# Side-chain changes in a nanobody designed against a bacterial phosphoribosyl-ATP pyrophosphatase

The starting design was a nanobody modelled against a largely helical surface of bacterial phosphoribosyl-ATP pyrophosphatase, an enzyme of histidine biosynthesis. All structures and outcomes here were computed, and binding was never measured.

Target sequence: MSDVLDRLAELLEQRKSADPQSSYVAKLYAKGTDAILKKIGEEATEAIIAAKDGDAEQIVYETADLWFHSLVMLANAGLGPQDVLRELARREGLSGLEEKASRPVE

Starting nanobody: QVQLVQSGGGLVQAGGSLRLSCAASVRSIIDYALGWYRQAPGKQRELVADISVTLVTNYADSGKGRFTISRDNAKNTVYLQMNRLKPEDTAVYYCHAIAIADSKDEAWGQGTQVTVSS

This is the structural model for those sequences.
């Protein structure tokens, strides 16, 4: 799973220098941040519609489209999937609030 | 939308080789995953091979070791090299493309007959 995300992150980095006339991703970078954010909103809406319809195949497809454009947003900001996974892993394996609450009050 | 036009195919003796070609138009294939499928009479269409935008390949067991998928982004073309052909490989072969960013941007080629005689 992370192998796919890492390969996609590498691809998205390479597309920063690709020809906008030949690459959708390069065109998206050239249009700028607002274009990327608009796509995220569109794909999020499509994922919601698929979920409301109970269409399992469309849920997967639209969620993949949403994840892809989220990866483009991260790459545009100099970030990658590992930054998100690191934050999620921090929350899963270490409860800062529980750890602080377990420290002696007294 | 990408559009796909196939070439190659034909009649070949068992043990022979063929190379199928699929040229894209309207758009570059650089951001598309590509594949080859086949359909024998009375059977369902089945995956033969696919190749990702990052050149990761996958092969169905029926052609593993005999078939090679490749892509040439500069020529906007995907290929299937088929070696040591068997009568069981007789089918209509279809190329396939799907955009990495948009699952609704999907296309199929028109189909190419491959017939392998014993």
């Amino acid at each position: 799973m992370s192998d796919v995300l890492d390969r996609l992150a590498e691809l998205l980095e390479q597309r920063k220098s690709a020809d906008p006339q030949s690459s959708y991703v390069a065109k998206l970078y050239a249009k700028g941040t607002d274009a990327i954010l608009k796509k995220i909103g569109e794909e999020a809406t499509e994922a919601i519609i698929a979920a409301k319809d109970g269409d399992a195949e469309q849920i997967v497809y639209e969620t993949a489209d949403l994840w892809f454009h989220s990866l483009v947003m991260l790459a545009n900001a100099g970030l990658g999937p590992q930054d998100v996974l690191r934050e999620l892993a921090r929350r899963e394996g270490l409860s800062g609030l529980e750890e602080k609450a377990s420290r002696p009050v007294e | 939308q990408v559009q796909l036009v196939q070439s190659g195919g034909g009649l070949v003796q068992a043990g022979g080789s063929l190379r199928l070609s699929c040229a894209a138009s309207v758009r570059s294939i650089i951001d598309y995953a590509l594949g080859w499928y086949r359909q024998a009479p009375g059977k369902q269409r089945e995956l033969v091979a696919d190749i990702s935008v990052t050149l990761v390949t996958n092969y169905a067991d029926s052609g593993k070791g005999r078939f090679t998928i490749s892509r040439d982004n500069a020529k906007n073309t995907v290929y299937l090299q088929m070696n040591r052909l068997k009568p069981e490989d007789t089918a209509v072969y279809y190329c396939h493309a799907i955009a990495i960013a948009d699952s609704k941007d999907e296309a199929w080629g028109q189909g190419t007959q491959v017939t392998v005689s014993s």

Residues are numbered sequentially along each chain, without an antibody numbering scheme. Of the binder's three loops, CDR1 lay against the target's R15 and residues 22 to 25, and CDR2 rested on its R7 and L11. CDR3 ran from the target's hydrophobic L8, Y24 and F68 to its acidic E46, E62 and D65.

## 1. K104R

The binder's K104, in CDR3, formed salt bridges with the target's E46 and E62. With arginine there, predicted binding was essentially unchanged, and the starting design remained the running best. R104 kept both bridges and also lay against E46, suggesting that either cation suited these carboxylates.

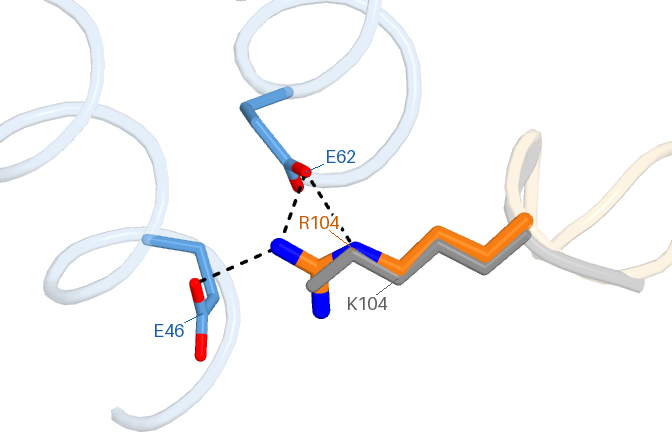
K104R beside the target's E46 and E62, with the old side chain in gray, the new one in orange and target residues in blue. Each close-up shows one of several predicted models, with close polar atoms joined by dashes; the discussion ignores those that don't recur across predictions.

## 2. V56M

In CDR2, V56 rested against the target's R7. A methionine variant scored about level with the running best and was not kept. M56 touched the same arginine, its extra length finding no further partner.

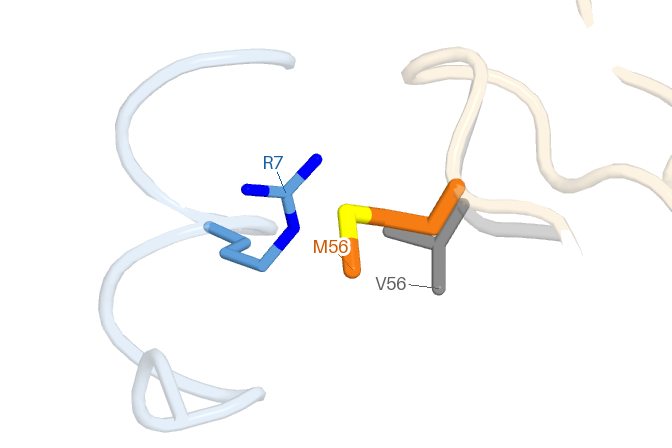
V56M next to the target's R7.

## 3. E106R

This round reversed the charge of E106, a CDR3 residue with no steady target contact. Predicted binding improved, and the variant became the running best. R106 lay against the target's Y61, while the binder's R27 gained contact with the target's Q21, including a backbone hydrogen bond. The new contacts may have helped, as may a more positive loop facing an acidic surface.

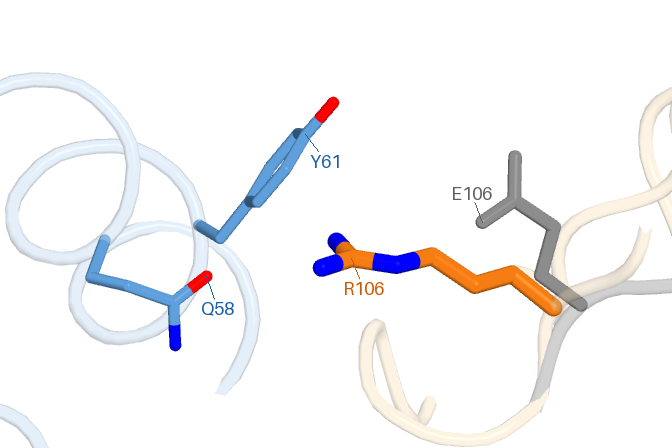
E106R with the target's Q58 and Y61.

## 4. A101V

A101 of CDR3 sat against the target's Y24 and F68. Changing it to valine made the design less likely to bind, by the model. V101 met the same two rings, so its branched side chain probably crowded a space that a methyl group already filled.

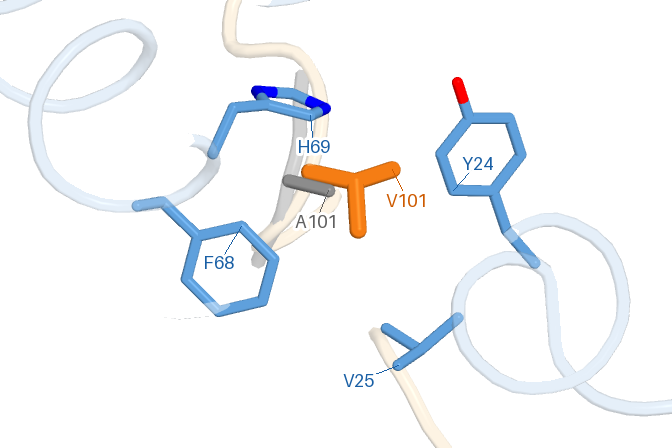
A101V among the target's Y24, V25, F68 and H69.

## 5. R27K

The binder's R27, in CDR1, hydrogen-bonded to the target's Q21 and leaned on both Q21 and S22. Lysine left predicted binding about the same and was not adopted. K27 only grazed Q21, which implied that the arginine's contacts contributed little.

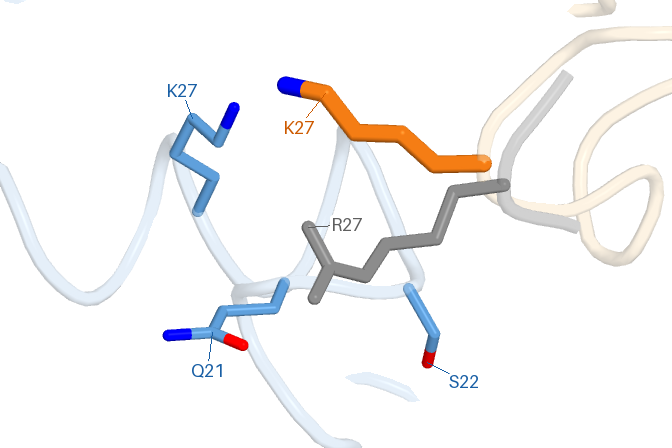
The binder's R27K change near the target's Q21, S22 and K27.

## 6. D102L

D102, in CDR3, held its negative charge close to the target's E43 and D65. The leucine variant scored above the running best and replaced it, carrying R106 and L102 forward. L102 nestled against the target's Y24. Relief of charge repulsion was a likely cause, perhaps aided by the new nonpolar contact.

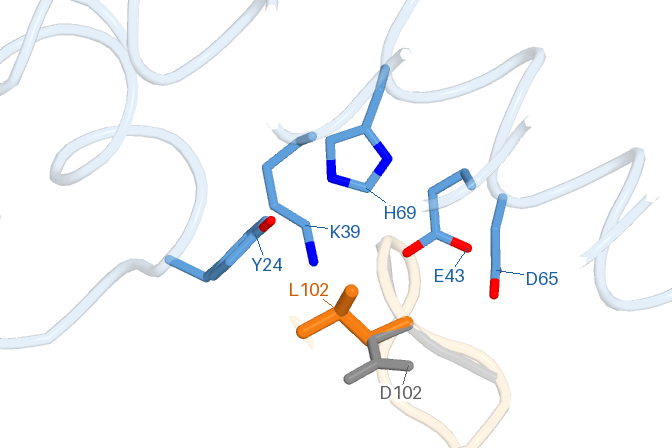
D102L with the target's Y24, K39, E43, D65 and H69.

## 7. D31W

In CDR1, D31 formed a salt bridge with the target's R15 and hydrogen bonds to S23 and the backbone of Y24 and V25. Tryptophan sharply reduced predicted binding. The model could no longer place the nanobody reliably, presumably because a bulky, neutral ring could not replace a carboxylate accepting several hydrogen bonds.

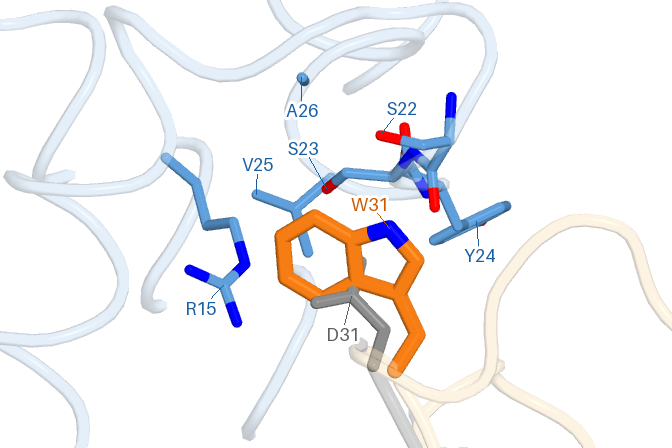
D31W, laid onto the earlier design's pose, with the target's R15 and S22 through A26.

## 8. I100V

I100 of CDR3 touched the target's L8 and F68. Shortened to valine, it gave a design that scored much like the running best, and isoleucine was retained. V100 reached F68 but not L8, so the latter contact appeared dispensable.

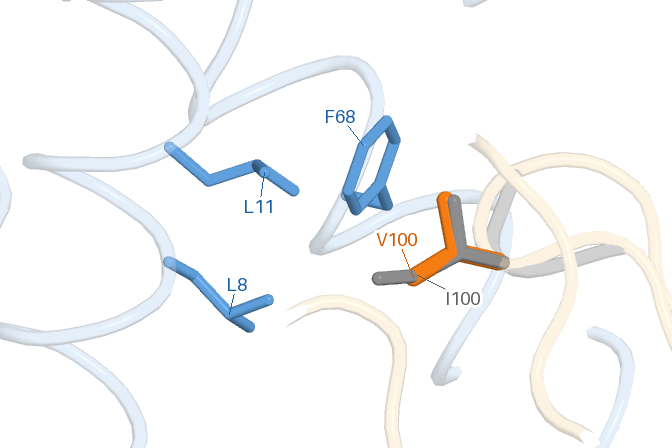
I100V facing the target's L8, L11 and F68.

## 9. I100F

The same isoleucine, against L8 and F68, was next changed to phenylalanine. This variant scored far below the running best. F100 still touched both target residues, so the contacts did not explain the drop, although a large, rigid ring may have fitted poorly.

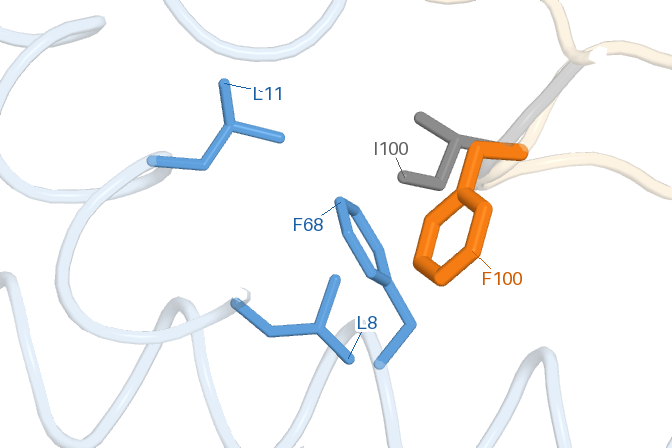
I100F beside the target's L8, L11 and F68.

## 10. L102H

Histidine took the place of L102, which lay against the target's Y24. Predicted binding was reduced. H102 stayed on Y24 and even hydrogen-bonded to it, but that bond may not have repaid the cost of accommodating a polar ring.

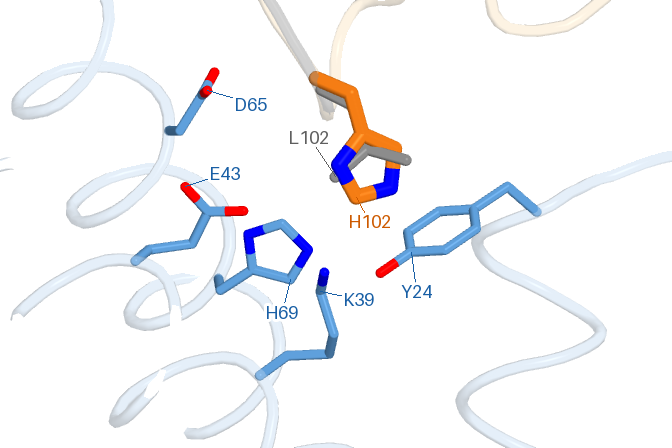
L102H near the target's Y24, K39, E43, D65 and H69.

## 11. L102F

This round exchanged the leucine on Y24 for phenylalanine. By the model, the design became less likely to bind. F102 lay against the target's E43 instead of Y24, suggesting that hydrophobicity alone was insufficient and that shape mattered.

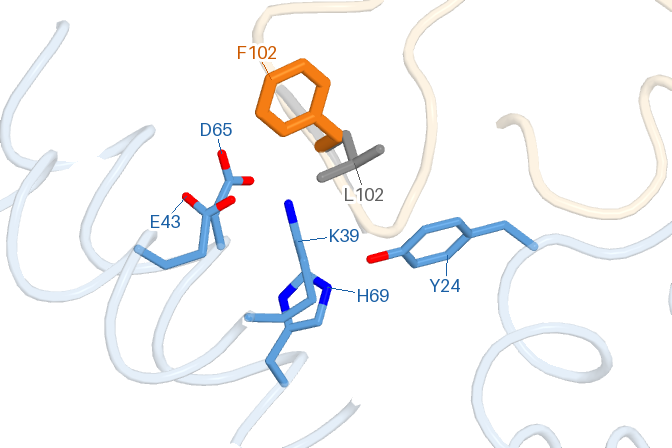
L102F amid the target's Y24, K39, E43, D65 and H69.

## 12. S103D

S103, in CDR3, touched the target's Y61 and hydrogen-bonded to D65 through both side chain and backbone. With aspartate there, predicted binding fell steeply. D103 lost those bonds and sat near the target's E43, E46, E62 and D65, while the binder's I100 left L8 and its K104 lost the bridge to E46. Repulsion from the acidic cluster probably disturbed the loop.

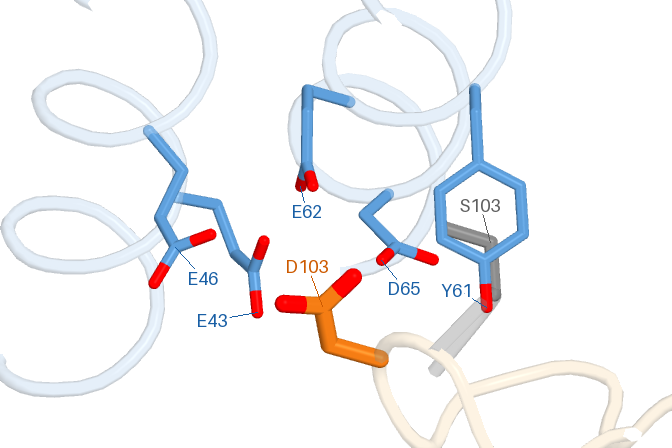
S103D with the target's E43, E46, Y61, E62 and D65.

## 13. L102P

Proline was substituted for L102, the neighbor of the target's Y24. The variant scored below the running best. P102 still touched Y24, but the binder's I100 slipped off L8. Since that contact had seemed dispensable in round 8, proline's constraint on the backbone was the likelier cause.

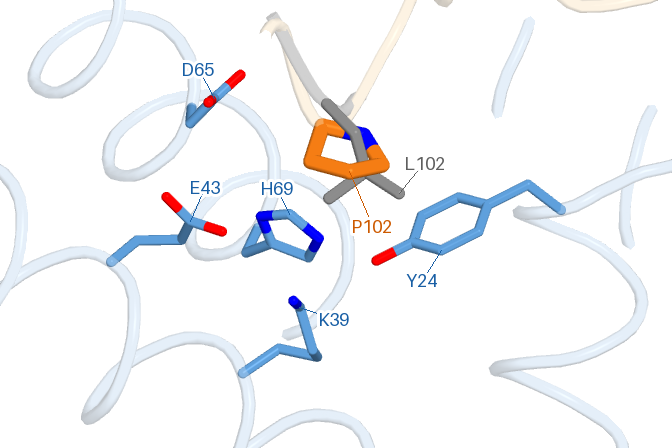
L102P shown with the target's Y24, K39, E43, D65 and H69.

## 14. A101H

The alanine against the target's Y24 and F68 was changed to histidine. The model rated this design much less likely to bind. H101 touched both rings, but the binder's L102 lost Y24 and its D31 lost the hydrogen bond to V25. As with valine, added bulk seemed to crowd the site, here enough to unsettle other contacts.

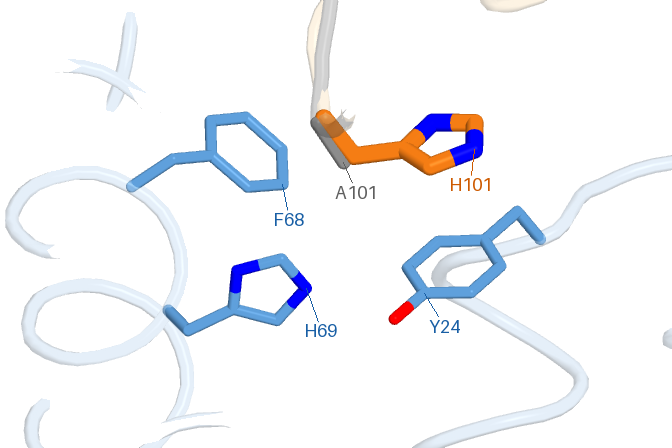
A101H against the target's Y24, F68 and H69.

## 15. T54W

T54, in CDR2, rested on the target's L11. Replacing it with tryptophan lowered predicted binding. W54 met R7 and L8 instead, and the binder's D31 again lost its bond to V25, hinting that the large ring had nudged the nanobody out of position.

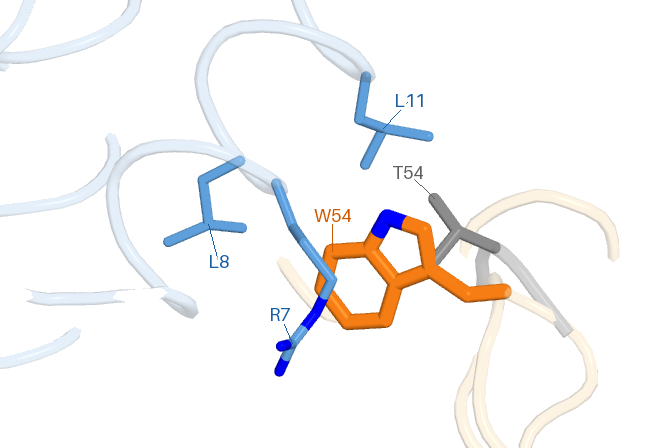
T54W near the target's R7, L8 and L11.

## 16. L102R

Arginine was tried in place of the leucine lying on Y24. Predicted binding hardly moved, and leucine stayed in the running best. R102 also lay against Y24 and made no salt bridge. Its flexible carbon chain probably stood in for leucine as the ring-containing residues had not, and its charge was compatible with the nearby acids.

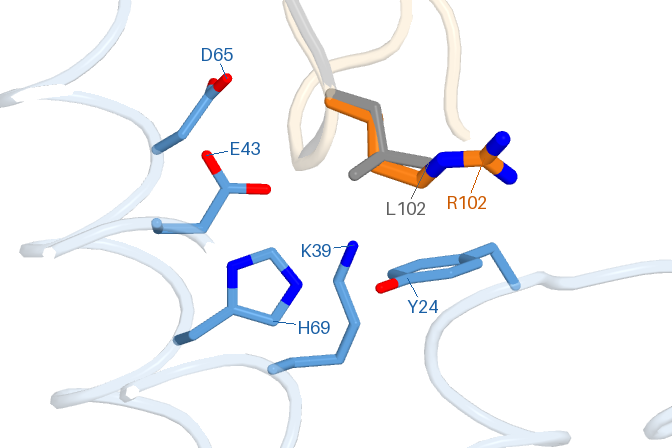
L102R alongside the target's Y24, K39, E43, D65 and H69.

## 17. D31Y

Tyrosine replaced D31, which bonded to the target's R15, S23 and the backbone of Y24 and V25. The design scored far below the running best. As with tryptophan, no dependable placement emerged. Lost charge and added bulk could both have contributed, since no small replacement was tested.

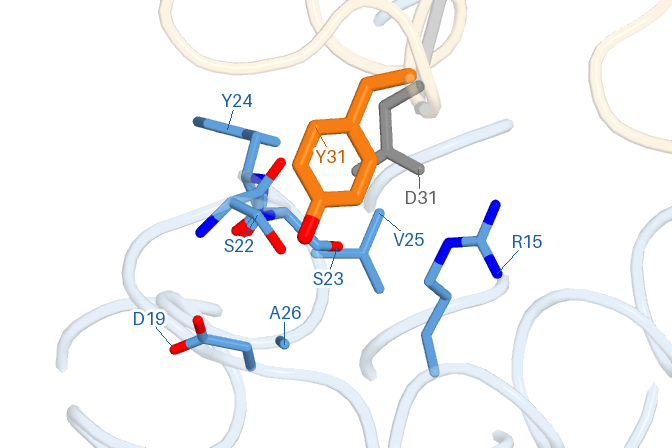
D31Y, laid onto the earlier design's pose, with the target's R15, D19 and S22 through A26.

## 18. I100N

The binder's I100, in contact with L8 and F68, was changed to asparagine. Predicted binding declined. N100 touched only F68, just as the similarly sized valine had without penalty, so polarity against a hydrophobic patch was the likely problem.

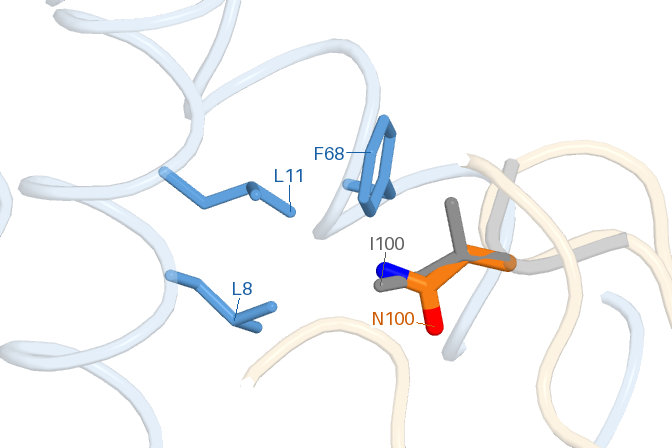
I100N with the target's L8, L11 and F68.

## The final design and what the target favored

The best design overall carried E106R and D102L. It scored far above the starting design, although its predicted interface was only moderately confident.

Final nanobody: QVQLVQSGGGLVQAGGSLRLSCAASVRSIIDYALGWYRQAPGKQRELVADISVTLVTNYADSGKGRFTISRDNAKNTVYLQMNRLKPEDTAVYYCHAIAIALSKDRAWGQGTQVTVSS

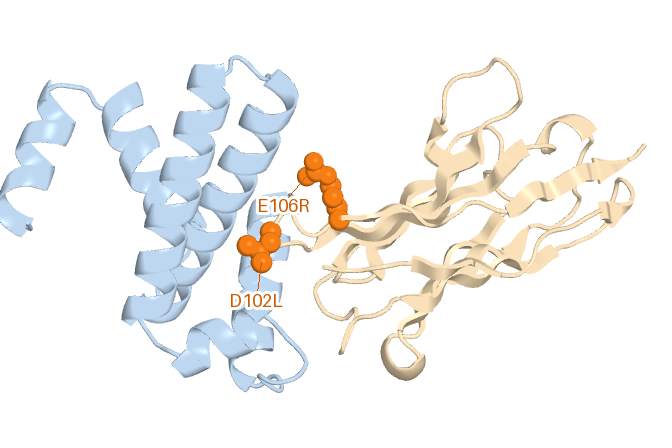
The final complex, with the target in pale blue, the binder in pale orange and the side chains that differ from the start as orange spheres.

The predictions favored keeping the binder's D31, with its bonds to the target's R15 and residues 23 to 25, and S103, bonded to the target's D65. Against the target's L8, Y24 and F68, they favored closely fitting side chains: isoleucine or valine at binder position 100, alanine at 101, and leucine or arginine at 102. Lysine and arginine served equally at 104, facing the target's E46, and arginine was preferred to glutamate at 106, on its Y61. Binder positions 27 and 56 tolerated the conservative changes tried.

The model disfavored acidic residues at 102, 103 and 106, a polar residue at 100, anything tested that was larger than alanine at 101, proline at 102, and aromatic rings at 31, 54, 100 and 102. Overall, it favored a snug CDR3 that kept negative charge away from the target's acidic patch while leaving the CDR1 aspartate in place.